User: How does a nanobody grip a site where small hydrophobic patches lie among hydroxyls, charged side chains and exposed backbone? My target is RNA polymerase subunit sigma-70 from Actinomycetes, possibly just one domain.

Target: MADPTTSTPVELGARAAARRLADRLHPGLPDEVEAALYARGAVARPGQYADLDSLATLVVSVATLAWTVYNDLRTRAGAPRREVAVRHVEDRLVRGDALPPSLAPADRDRIIGVTVDEVLDAAARQEEQEEEQEERE

Starting nanobody: QVQLVETGGGLVQAGGSLRLSCATSGFTFPVFLEGWYRQAPGKERELVASIILGISTNYADSVKGRFTISRDNAKNTISLEMNSLKPDDTAVYYCNIRGAFNPADNNWGQGTQVTVSS

Predicted complex (target, then binder):
Amino acid sequence: MADPTTSTPVELGARAAARRLADRLHPGLPDEVEAALYARGAVARPGQYADLDSLATLVVSVATLAWTVYNDLRTRAGAPRREVAVRHVEDRLVRGDALPPSLAPADRDRIIGVTVDEVLDAAARQEEQEEEQEERE
Amino acid sequence: QVQLVETGGGLVQAGGSLRLSCATSGFTFPVFLEGWYRQAPGKERELVASIILGISTNYADSVKGRFTISRDNAKNTISLEMNSLKPDDTAVYYCNIRGAFNPADNNWGQGTQVTVSS
């Protein structure tokens, strides 16, 4: 049962992406993404940042950027196309040196693409649920 | 208006320590990256340490294990604790904040000089 007040497209998208990526990368990824999402919800303290090398951290970072792009563009120009969101996420991570240092380009592209897809899909479903709720009221 | 003000620079002997602070204010955009860069005379500006999305950190290989970046959200400060300083660490150190969406949201402080004597 979904909890729309505590689950955002970041959380939903990252979880779905981890499930889709597990077979190609490693089977522990979904559990690691849950841990990364839980850590984001805790009060941050100095020295509690994750290593840049973590694939789970990358999934959560991609989901966060994708949701940021979605919200920013939606209010000005309508929901972004997948390709626009992917390019934005990729540009920020590359220019910010925010990619795991030994990540193969094919794996990078797969992680970004799958995670952006799942975040945008979760955002669309959230809008559909909000429209249905408004129609009943 | 975005303001970034660095403090804590100075002259220190090799092996010594310094703590830089960056007071931040005036930005209304979601932050992608916040961090410290440095520029030595005749060289290009280079990354020292950054916090990415409040989730992870990135350090230059030359400072790993010696420098620690942190953020105090209550005080809106970004700090760089520098230990085991070497003459090669001599540079102007700049605070930087980059927005998550708009490339134009890339803000720099005025810089603070760090000089490490042998």
């Amino acid at each position: 049962m979904a909890d729309p007040t505590t689950s955002t497209p970041v959380e939903l998208g990252a979880r779905a992406a981890a499930r889709r990526l597990a077979d190609r990368l490693h089977p522990g990824l979904p559990d690691e993404v849950e841990a990364a999402l839980y850590a984001r919800g805790a009060v941050a303290r100095p020295g509690q940042y994750a290593d840049l090398d973590s694939l789970a951290t990358l999934v959560v970072s991609v989901a966060t950027l994708a949701w940021t792009v979605y919200n920013d563009l939606r209010t000005r120009a309508g929901a972004p196309r997948r390709e626009v969101a992917v390019r934005h996420v990729e540009d920020r991570l590359v220019r910010g040196d925010a990619l795991p240092p030994s990540l193969a380009p094919a794996d990078r592209d797969r992680i970004i693409g799958v995670t952006v897809d799942e975040v945008l899909d979760a955002a669309a479903r959230q809008e559909e649920q909000e429209e249905e709720q408004e129609e009943r009221e | 208006q975005v303001q970034l003000v660095e403090t804590g620079g100075g002259l220190v002997q090799a092996g010594g320590s310094l703590r830089l602070s960056c007071a931040t204010s005036g930005f209304t955009f979601p932050v992608f990256l916040e961090g410290w860069y440095r520029q030595a005379p005749g060289k290009e500006r280079e990354l020292v340490a950054s916090i990415i999305l409040g989730i992870s950190t990135n350090y230059a290989d030359s400072v790993k294990g010696r420098f620690t970046i942190s953020r105090d959200n209550a005080k809106n400060t970004i700090s760089l604790e520098m230990n085991s300083l070497k003459p090669d660490d001599t540079a102007v150190y700049y605070c930087n904040i980059r927005g998550a969406f708009n490339p134009a949201d890339n803000n720099w402080g005025q810089g603070t000089q760090v000089t490490v004597s042998s």

Expert: It must cover the greasy patches without leaving buried polar groups unpaired. The structures and binding changes here are computed predictions, not observations. Each step modifies the best design so far, and numbering is sequential along each chain rather than by an antibody scheme.

User: In the binder, Ile51 rests on target Tyr49, Ser56 grazes that loop, and Asn102 grazes target Arg92. Do Ile51Asp, Ser56Val and Asn102Trp improve binding?

Expert: No, predicted binding is far worse, and no reliable pose emerges. Placing a charge against the target's aromatic ring may be costly, though no substitution is isolated.

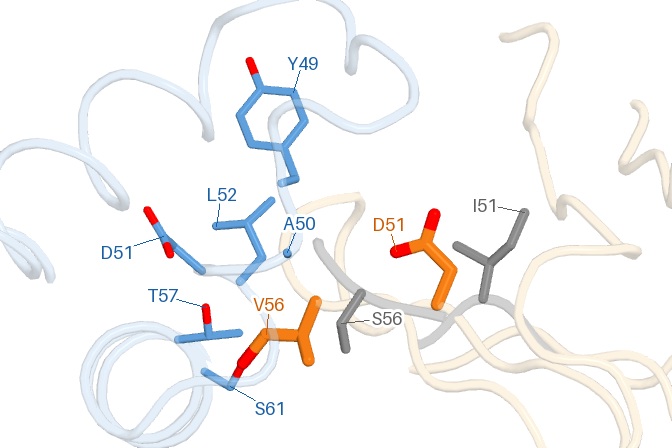
Ser56Val and Ile51Asp near target Tyr49 and Leu52, with old side chains gray, new ones orange and target residues blue. These views use one predicted model apiece and draw its polar contacts as dashes; only those that persist from model to model count as bonds in the text.

User: Binder Thr57, like Ile51, touches target Tyr49, and it pairs backbones with target Ala50. Would a variant with Ile51Met, Ser56Met and Thr57Met outcompete the starting design?

Expert: No, it would plausibly lose by a wide margin, and its placement is uncertain. Flexible methionines may hold this stretch of CDR2 extended less well than the beta-branched isoleucine and threonine.

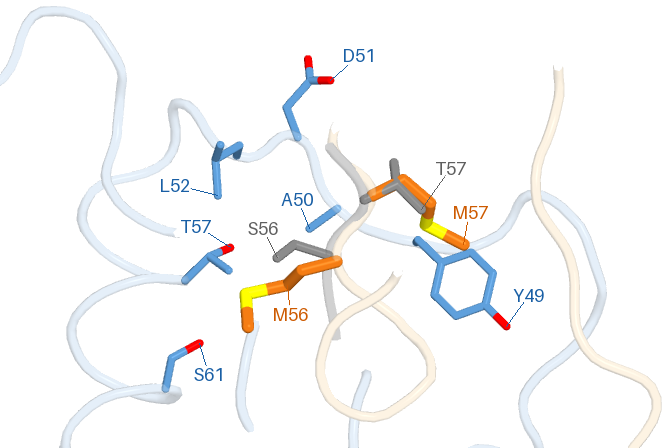
Ser56Met and Thr57Met, overlaid on the earlier pose, near target Tyr49 and Ala50.

User: Binder Leu53 lies against target Ser61 and Leu65, while Ser56 and Gly99 hardly reach the target. Tell me whether Leu53Lys, Ser56Gly and Gly99Tyr affect binding.

Expert: They seem to: predicted binding weakens sharply. There is no dependable structure to inspect, but burying lysine's charge is one possible cost.

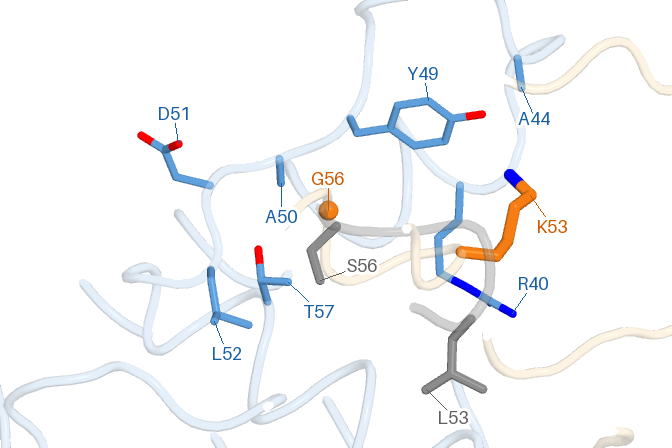
Leu53Lys and Ser56Gly, overlaid on the earlier pose, near target Arg40 and Asp51.

User: Binder Phe32 nestles among target Leu65, Arg92, Leu93 and Gly96, and binder Leu33 also meets that glycine. Would Phe32Leu and Leu33Pro, with Leu53Pro, tighten or loosen the grip?

Expert: Loosen it greatly, by prediction, leaving no clear docking position. The prolines could distort CDR1 and CDR2, while leucine fills less space than the ring.

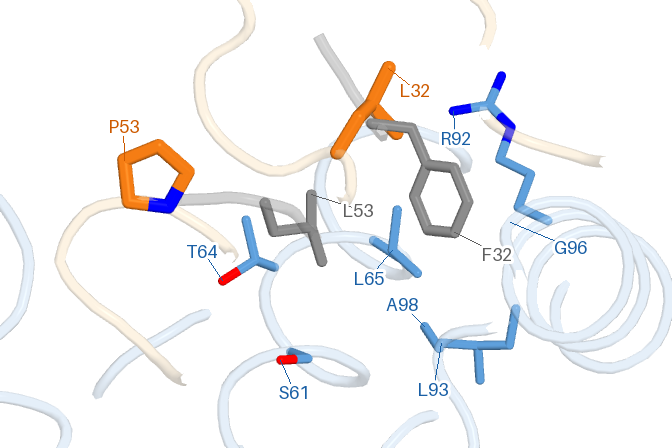
Phe32Leu and Leu53Pro near target Ser61, Leu65 and Leu93.

User: Binder Pro103 leans on target Arg92, and Leu53 still meets target Ser61 and Leu65. Does a variant with Leu53Val and Pro103Val bind more tightly?

Expert: No, it is expected to bind far less tightly. Its contacts are too uncertain to explain why such modest changes cost so much.

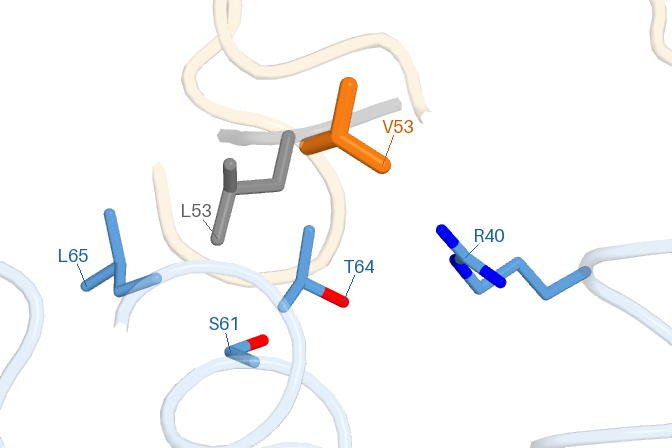
Leu53Val near target Ser61, Thr64 and Leu65.

User: Binder Ile55 touches target Arg40 and, like binder Thr57, pairs backbones with target Ala50. Do Ile55Gly and Thr57Ile, with Phe32Glu facing the target's leucines, improve binding?

Expert: No, computed binding falls steeply, with no settled pose. A carboxylate probably suits those leucines poorly, and glycine may slacken the paired backbone.

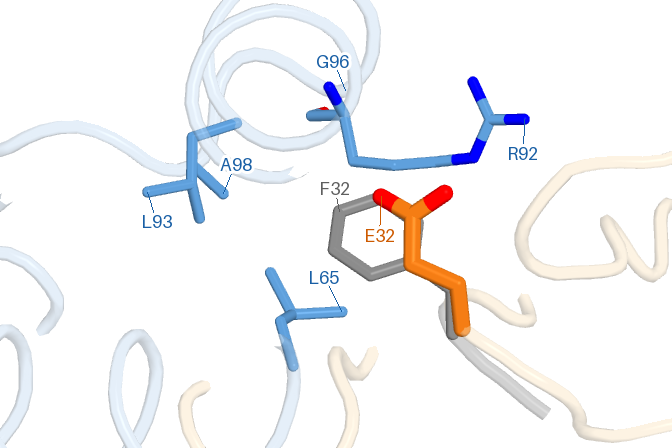
Phe32Glu, overlaid on the earlier pose, near target Leu65 and Leu93.

User: In the binder's CDR3, Arg98 hydrogen-bonds to target Arg95's backbone. Ala100 touches target Thr68, and Phe101 covers target Val69, Asp72, Leu73, Arg76 and His88; their backbones bond to target His88 and Arg92, respectively. Would Arg98Lys, Ala100Ile and Phe101Glu make a stronger competitor?

Expert: No, it is predicted to lose badly and cannot be placed reliably. Glutamate removes a broad hydrophobic surface and may repel target Asp72.

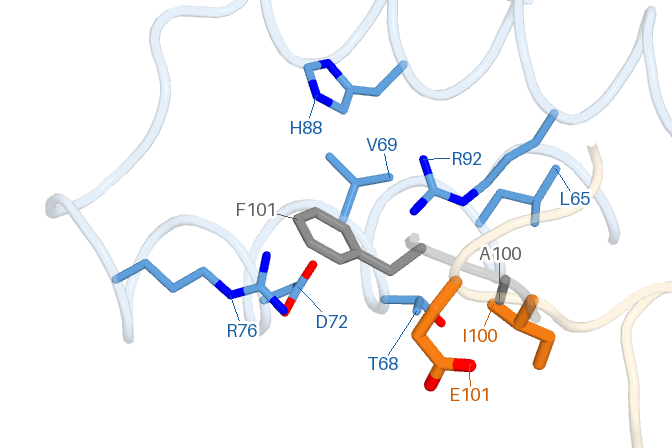
Phe101Glu and Ala100Ile near target Thr68, Val69 and Asp72.

User: Binder Pro30 touches target Thr68. Tell me whether Pro30Thr affects binding when Phe32Thr and Phe101His also replace the rings on target Leu65 and Val69.

Expert: Together they seem to: modelled binding weakens greatly, without a trustworthy pose. More polar side chains probably cover those hydrophobic patches poorly. The starting sequence remains the best design so far.

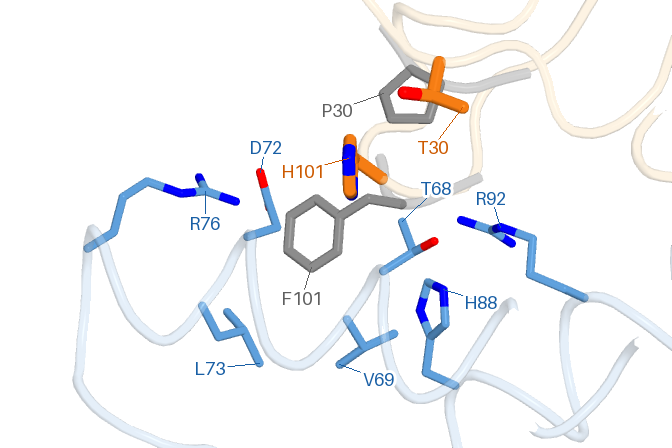
Phe101His and Pro30Thr, overlaid on the earlier pose, near target Thr68 and Val69.

User: Return to the binder's CDR3 residues that meet target Arg95, Thr68 and the Val69 patch. Would Arg98Gln, Ala100Pro and Phe101Ile tighten or loosen the grip?

Expert: Tighten it greatly, the prediction says, so all three carry forward. Gln98 hydrogen-bonds to target Arg92, Pro100 rests on target Thr68, and Ile101 meets target Val69 and Asp72. Elsewhere, binder Ile55 gains target Val60 and Ser61, binder Arg71 gains a backbone hydrogen bond with target Tyr49, and binder Leu33 slips away from target Gly96.

Proline may stiffen the loop, while glutamine removes a positive charge near the target's arginines and isoleucine preserves hydrophobic contact. The credit belongs to the set.

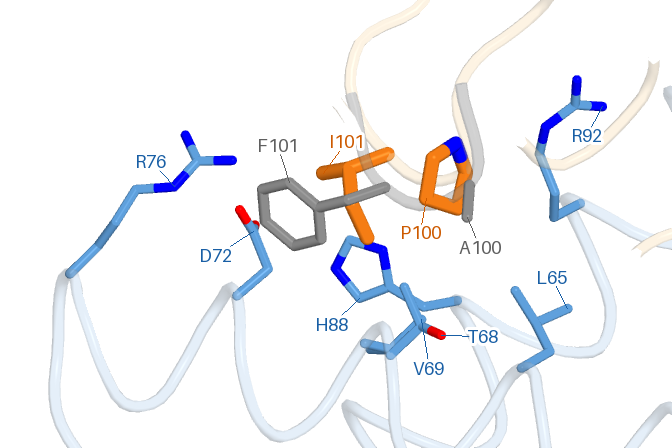
Phe101Ile and Ala100Pro near target Thr68, Val69 and Asp72.

User: In this design, Phe32 still sits by target Leu65 and Leu93, and binder Thr57 by target Tyr49 and Ala50. Does adding Phe32Glu and Thr57Trp give tighter binding?

Expert: No, far looser by prediction, with no convincing pose. Charge again faces the leucines, and tryptophan might crowd the backbone pairing.

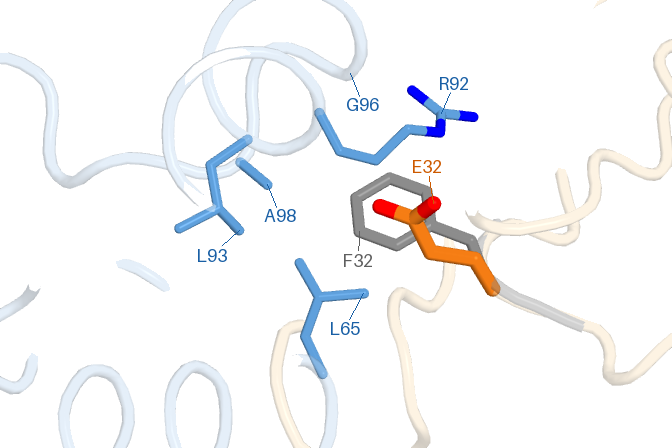
Phe32Glu, overlaid on the earlier pose, near target Leu65, Arg92 and Leu93.

User: Do Phe32Met, at that same leucine patch, and Ile51Pro, at the contact with target Tyr49, make it bind better?

Expert: No, predicted binding is much worse, and the arrangement is unresolved. Methionine lacks the ring's flat shape, and proline removes a backbone hydrogen-bond donor; either could matter.

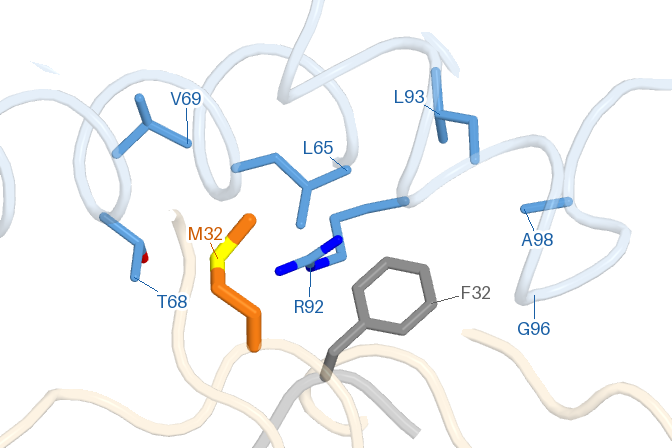
Phe32Met near target Leu65, Leu93 and Gly96.

User: Binder Leu33 now only skims target Gly96, and Leu53 touches target Ser61. Would a variant with Leu33Phe and Leu53Asn outcompete the best design so far?

Expert: Yes, it is predicted to, and both substitutions are kept. Phe33 reaches target Gly96, while Asn53 fits against target Ser61 and Thr64 and hydrogen-bonds to them. Binder Phe32 gains target Ser61, binder Leu47 gains target Asp97, and binder Ile55 trades target Ser61 for Ala39.

The amide plausibly satisfies hydroxyls that leucine cannot, and the larger ring may fill space over glycine. Their separate contributions are unknown.

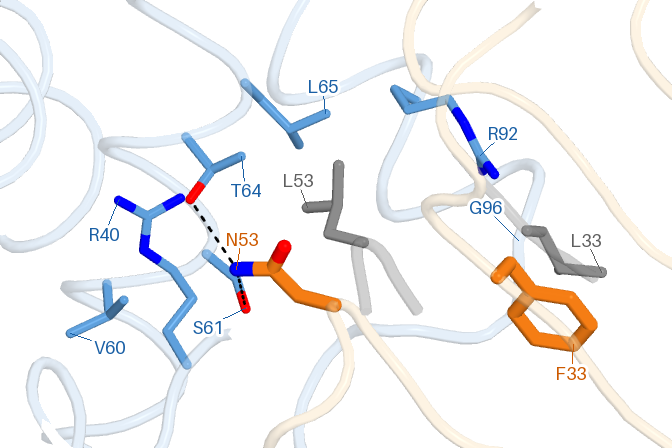
Leu53Asn and Leu33Phe near target Ser61, Thr64 and Gly96.

User: Binder Gly99 has a backbone hydrogen bond to target Arg92, and Pro100 rests on target Thr68. Tell me whether Gly99Asp and Pro100Tyr affect binding.

Expert: They seem to: computed binding weakens severely. Asp99 finds no lasting partner, although Tyr100 covers target Thr64, Leu65 and Thr68 and bonds through its backbone to target Arg92. Binder Phe32 gains target Ala98, but binder Ile55 and Thr57 lose their backbone pairing with the target's Ala50 to Leu52 stretch. The bulky tyrosine may shift the binder, gaining local contact at CDR2's expense.

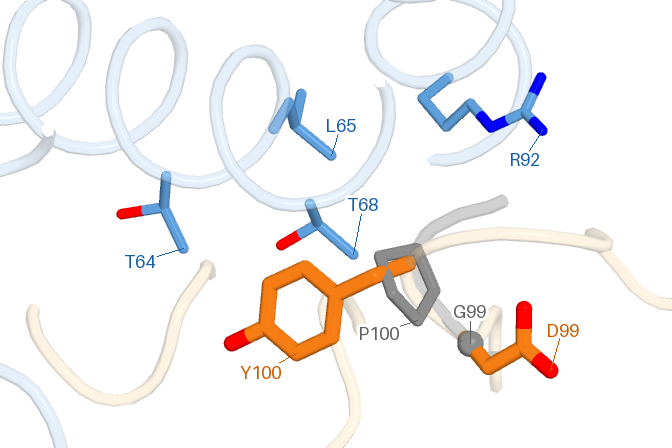
Pro100Tyr and Gly99Asp near target Thr64, Thr68 and Arg92.

User: Binder Asn58 touches target Leu52 and bonds to target Asp97's backbone. Binder Ile101 now covers target Thr68 and Val69, its backbone bonding to target Arg95, where binder Pro103 rests. Would Asn58Asp, Ile101Arg and Pro103Ala tighten or loosen the grip?

Expert: Loosen it drastically, by prediction, with no credible pose. Aspartate cannot donate asparagine's hydrogen bond, and arginine brings charge to a hydrophobic contact, so both are plausible causes.

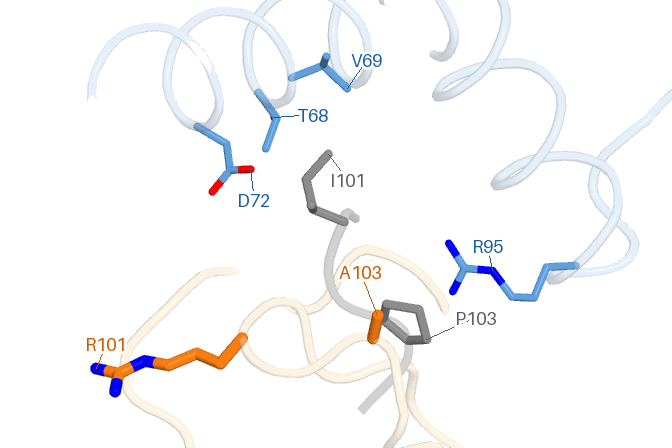
Ile101Arg and Pro103Ala, overlaid on the earlier pose, near target Val69 and Arg95.

User: Binder Ser56 touches target Thr57, the binder's own Thr57 pairs backbones with target Ala50 and Leu52, and Gly99 bonds to target Arg92. Does a variant with Ser56Glu, Thr57Ser and Gly99Pro bind more tightly?

Expert: No, it is modelled as binding less tightly. Glu56 hydrogen-bonds to target Thr57 and Pro99 keeps glycine's bond, but Ser57 retains only its contact with target Tyr49. Binder Ile55 also loses its backbone pairing, while binder Leu47 and Asn58 draw away from target Asp97 and Leu52, respectively. The new bond probably cannot repay these losses.

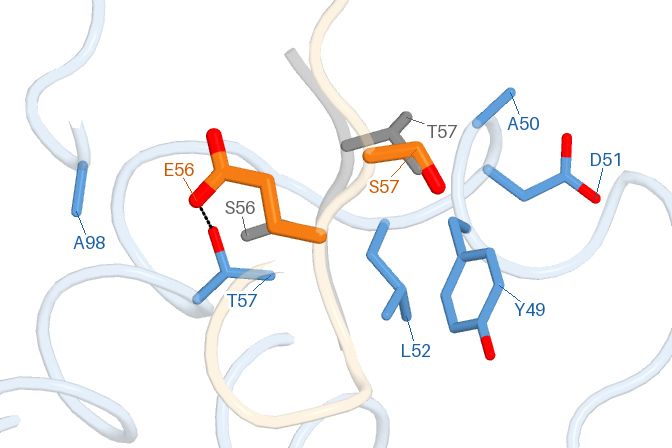
Ser56Glu and Thr57Ser near target Tyr49, Ala50 and Thr57.

User: Binder Phe32 currently touches target Ser61, Leu65 and Leu93, with Ser56 against target Thr57. Do Phe32Arg and Ser56Arg improve binding?

Expert: No, expected binding is far worse, with no well-defined complex. The leucine patch seems to suit positive charge no better than negative, though Arg56 could share the blame.

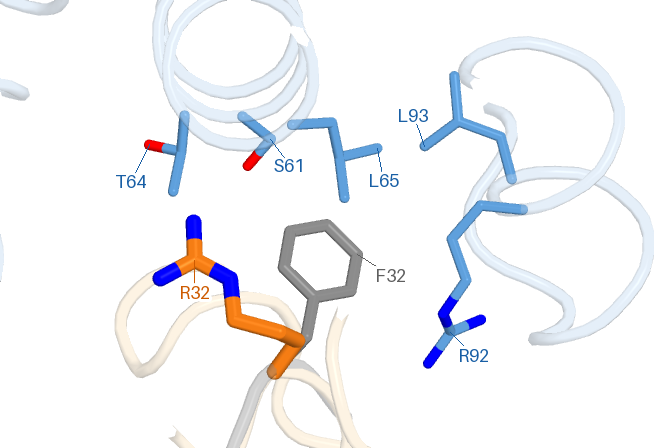
Phe32Arg, overlaid on the earlier pose, near target Ser61, Leu65 and Leu93.

User: Asn58Trp and Ile101Thr alter the contacts with target Leu52 and Asp97, and with target Thr68 and Val69. Would that variant outcompete the best design so far?

Expert: No, it would plausibly lose. It is predicted to dock differently, with Trp58 on target Asp91 and Arg92, and Thr101 on target Val60. Tryptophan may not fit asparagine's place, and threonine offers less hydrophobic surface to anchor CDR3.

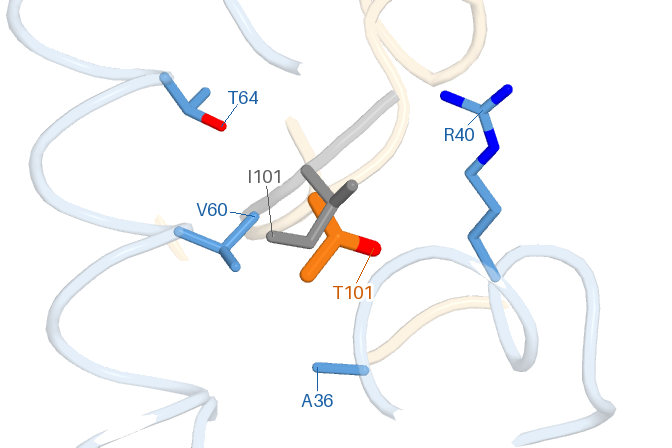
Ile101Thr near target Val60 and Thr64, with the old binder overlaid on the new pose.

User: Tell me whether Phe32Tyr, at target Ser61, Leu65 and Leu93, and Pro100Ala, at target Thr68, affect binding.

Expert: They seem to: predicted binding weakens greatly, and the pose is uncertain. The added hydroxyl may be buried without a partner, or alanine may relax a loop that proline holds in shape.

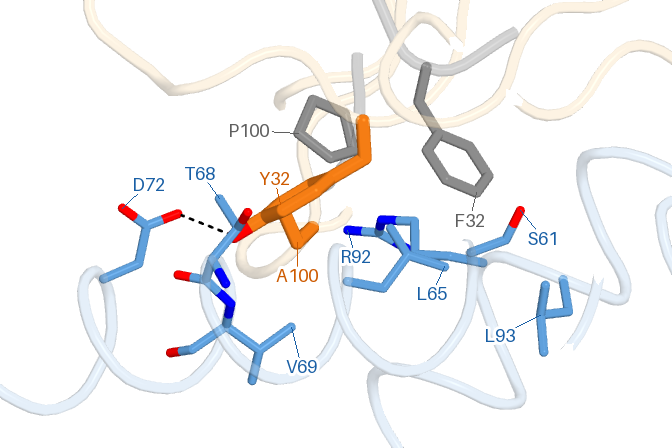
Phe32Tyr and Pro100Ala near target Leu65, Thr68 and Leu93.

User: Which design is best overall?

Expert: The one combining Leu33Phe, Leu53Asn, Arg98Gln, Ala100Pro and Phe101Ile. It is predicted to bind far better than the start, with a confidently modelled interface.

Final nanobody: QVQLVETGGGLVQAGGSLRLSCATSGFTFPVFFEGWYRQAPGKERELVASIINGISTNYADSVKGRFTISRDNAKNTISLEMNSLKPDDTAVYYCNIQGPINPADNNWGQGTQVTVSS

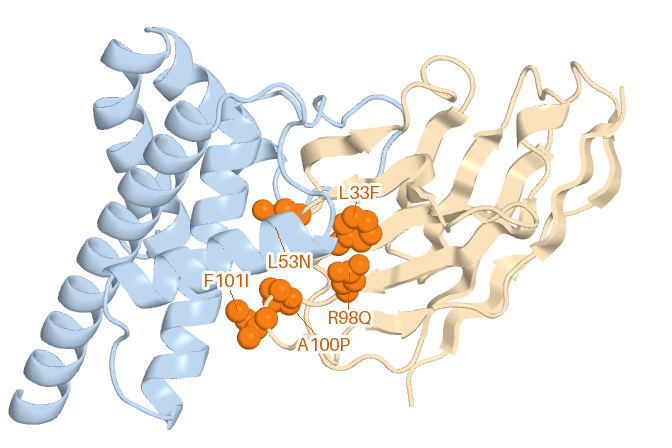
The whole final complex, with the target pale blue, the binder pale orange and side chains that differ from the start as orange spheres.

User: What does this target want from a binder?

Expert: The predictions favor hydrophobic side chains of fitting shape: binder Phe32 on target Leu65 and Leu93, Phe33 over target Gly96, and Pro100 and Ile101 along target Thr68 and Val69. At polar spots they favor neutral amides: binder Asn53 for target Ser61 and Thr64, Asn58 for target Asp97's backbone, and Gln98 for target Arg92. They also favor beta-branched residues in CDR2, with Ile51 on target Tyr49, and binder Ile55 and Thr57 pairing backbones with the target's Ala50 to Leu52 stretch.

They argue against replacing binder Phe32, putting polar or charged residues at binder position 101, or gaining contacts at the cost of CDR2's backbone pairing. Because every step combines substitutions, these preferences for individual positions remain inferences.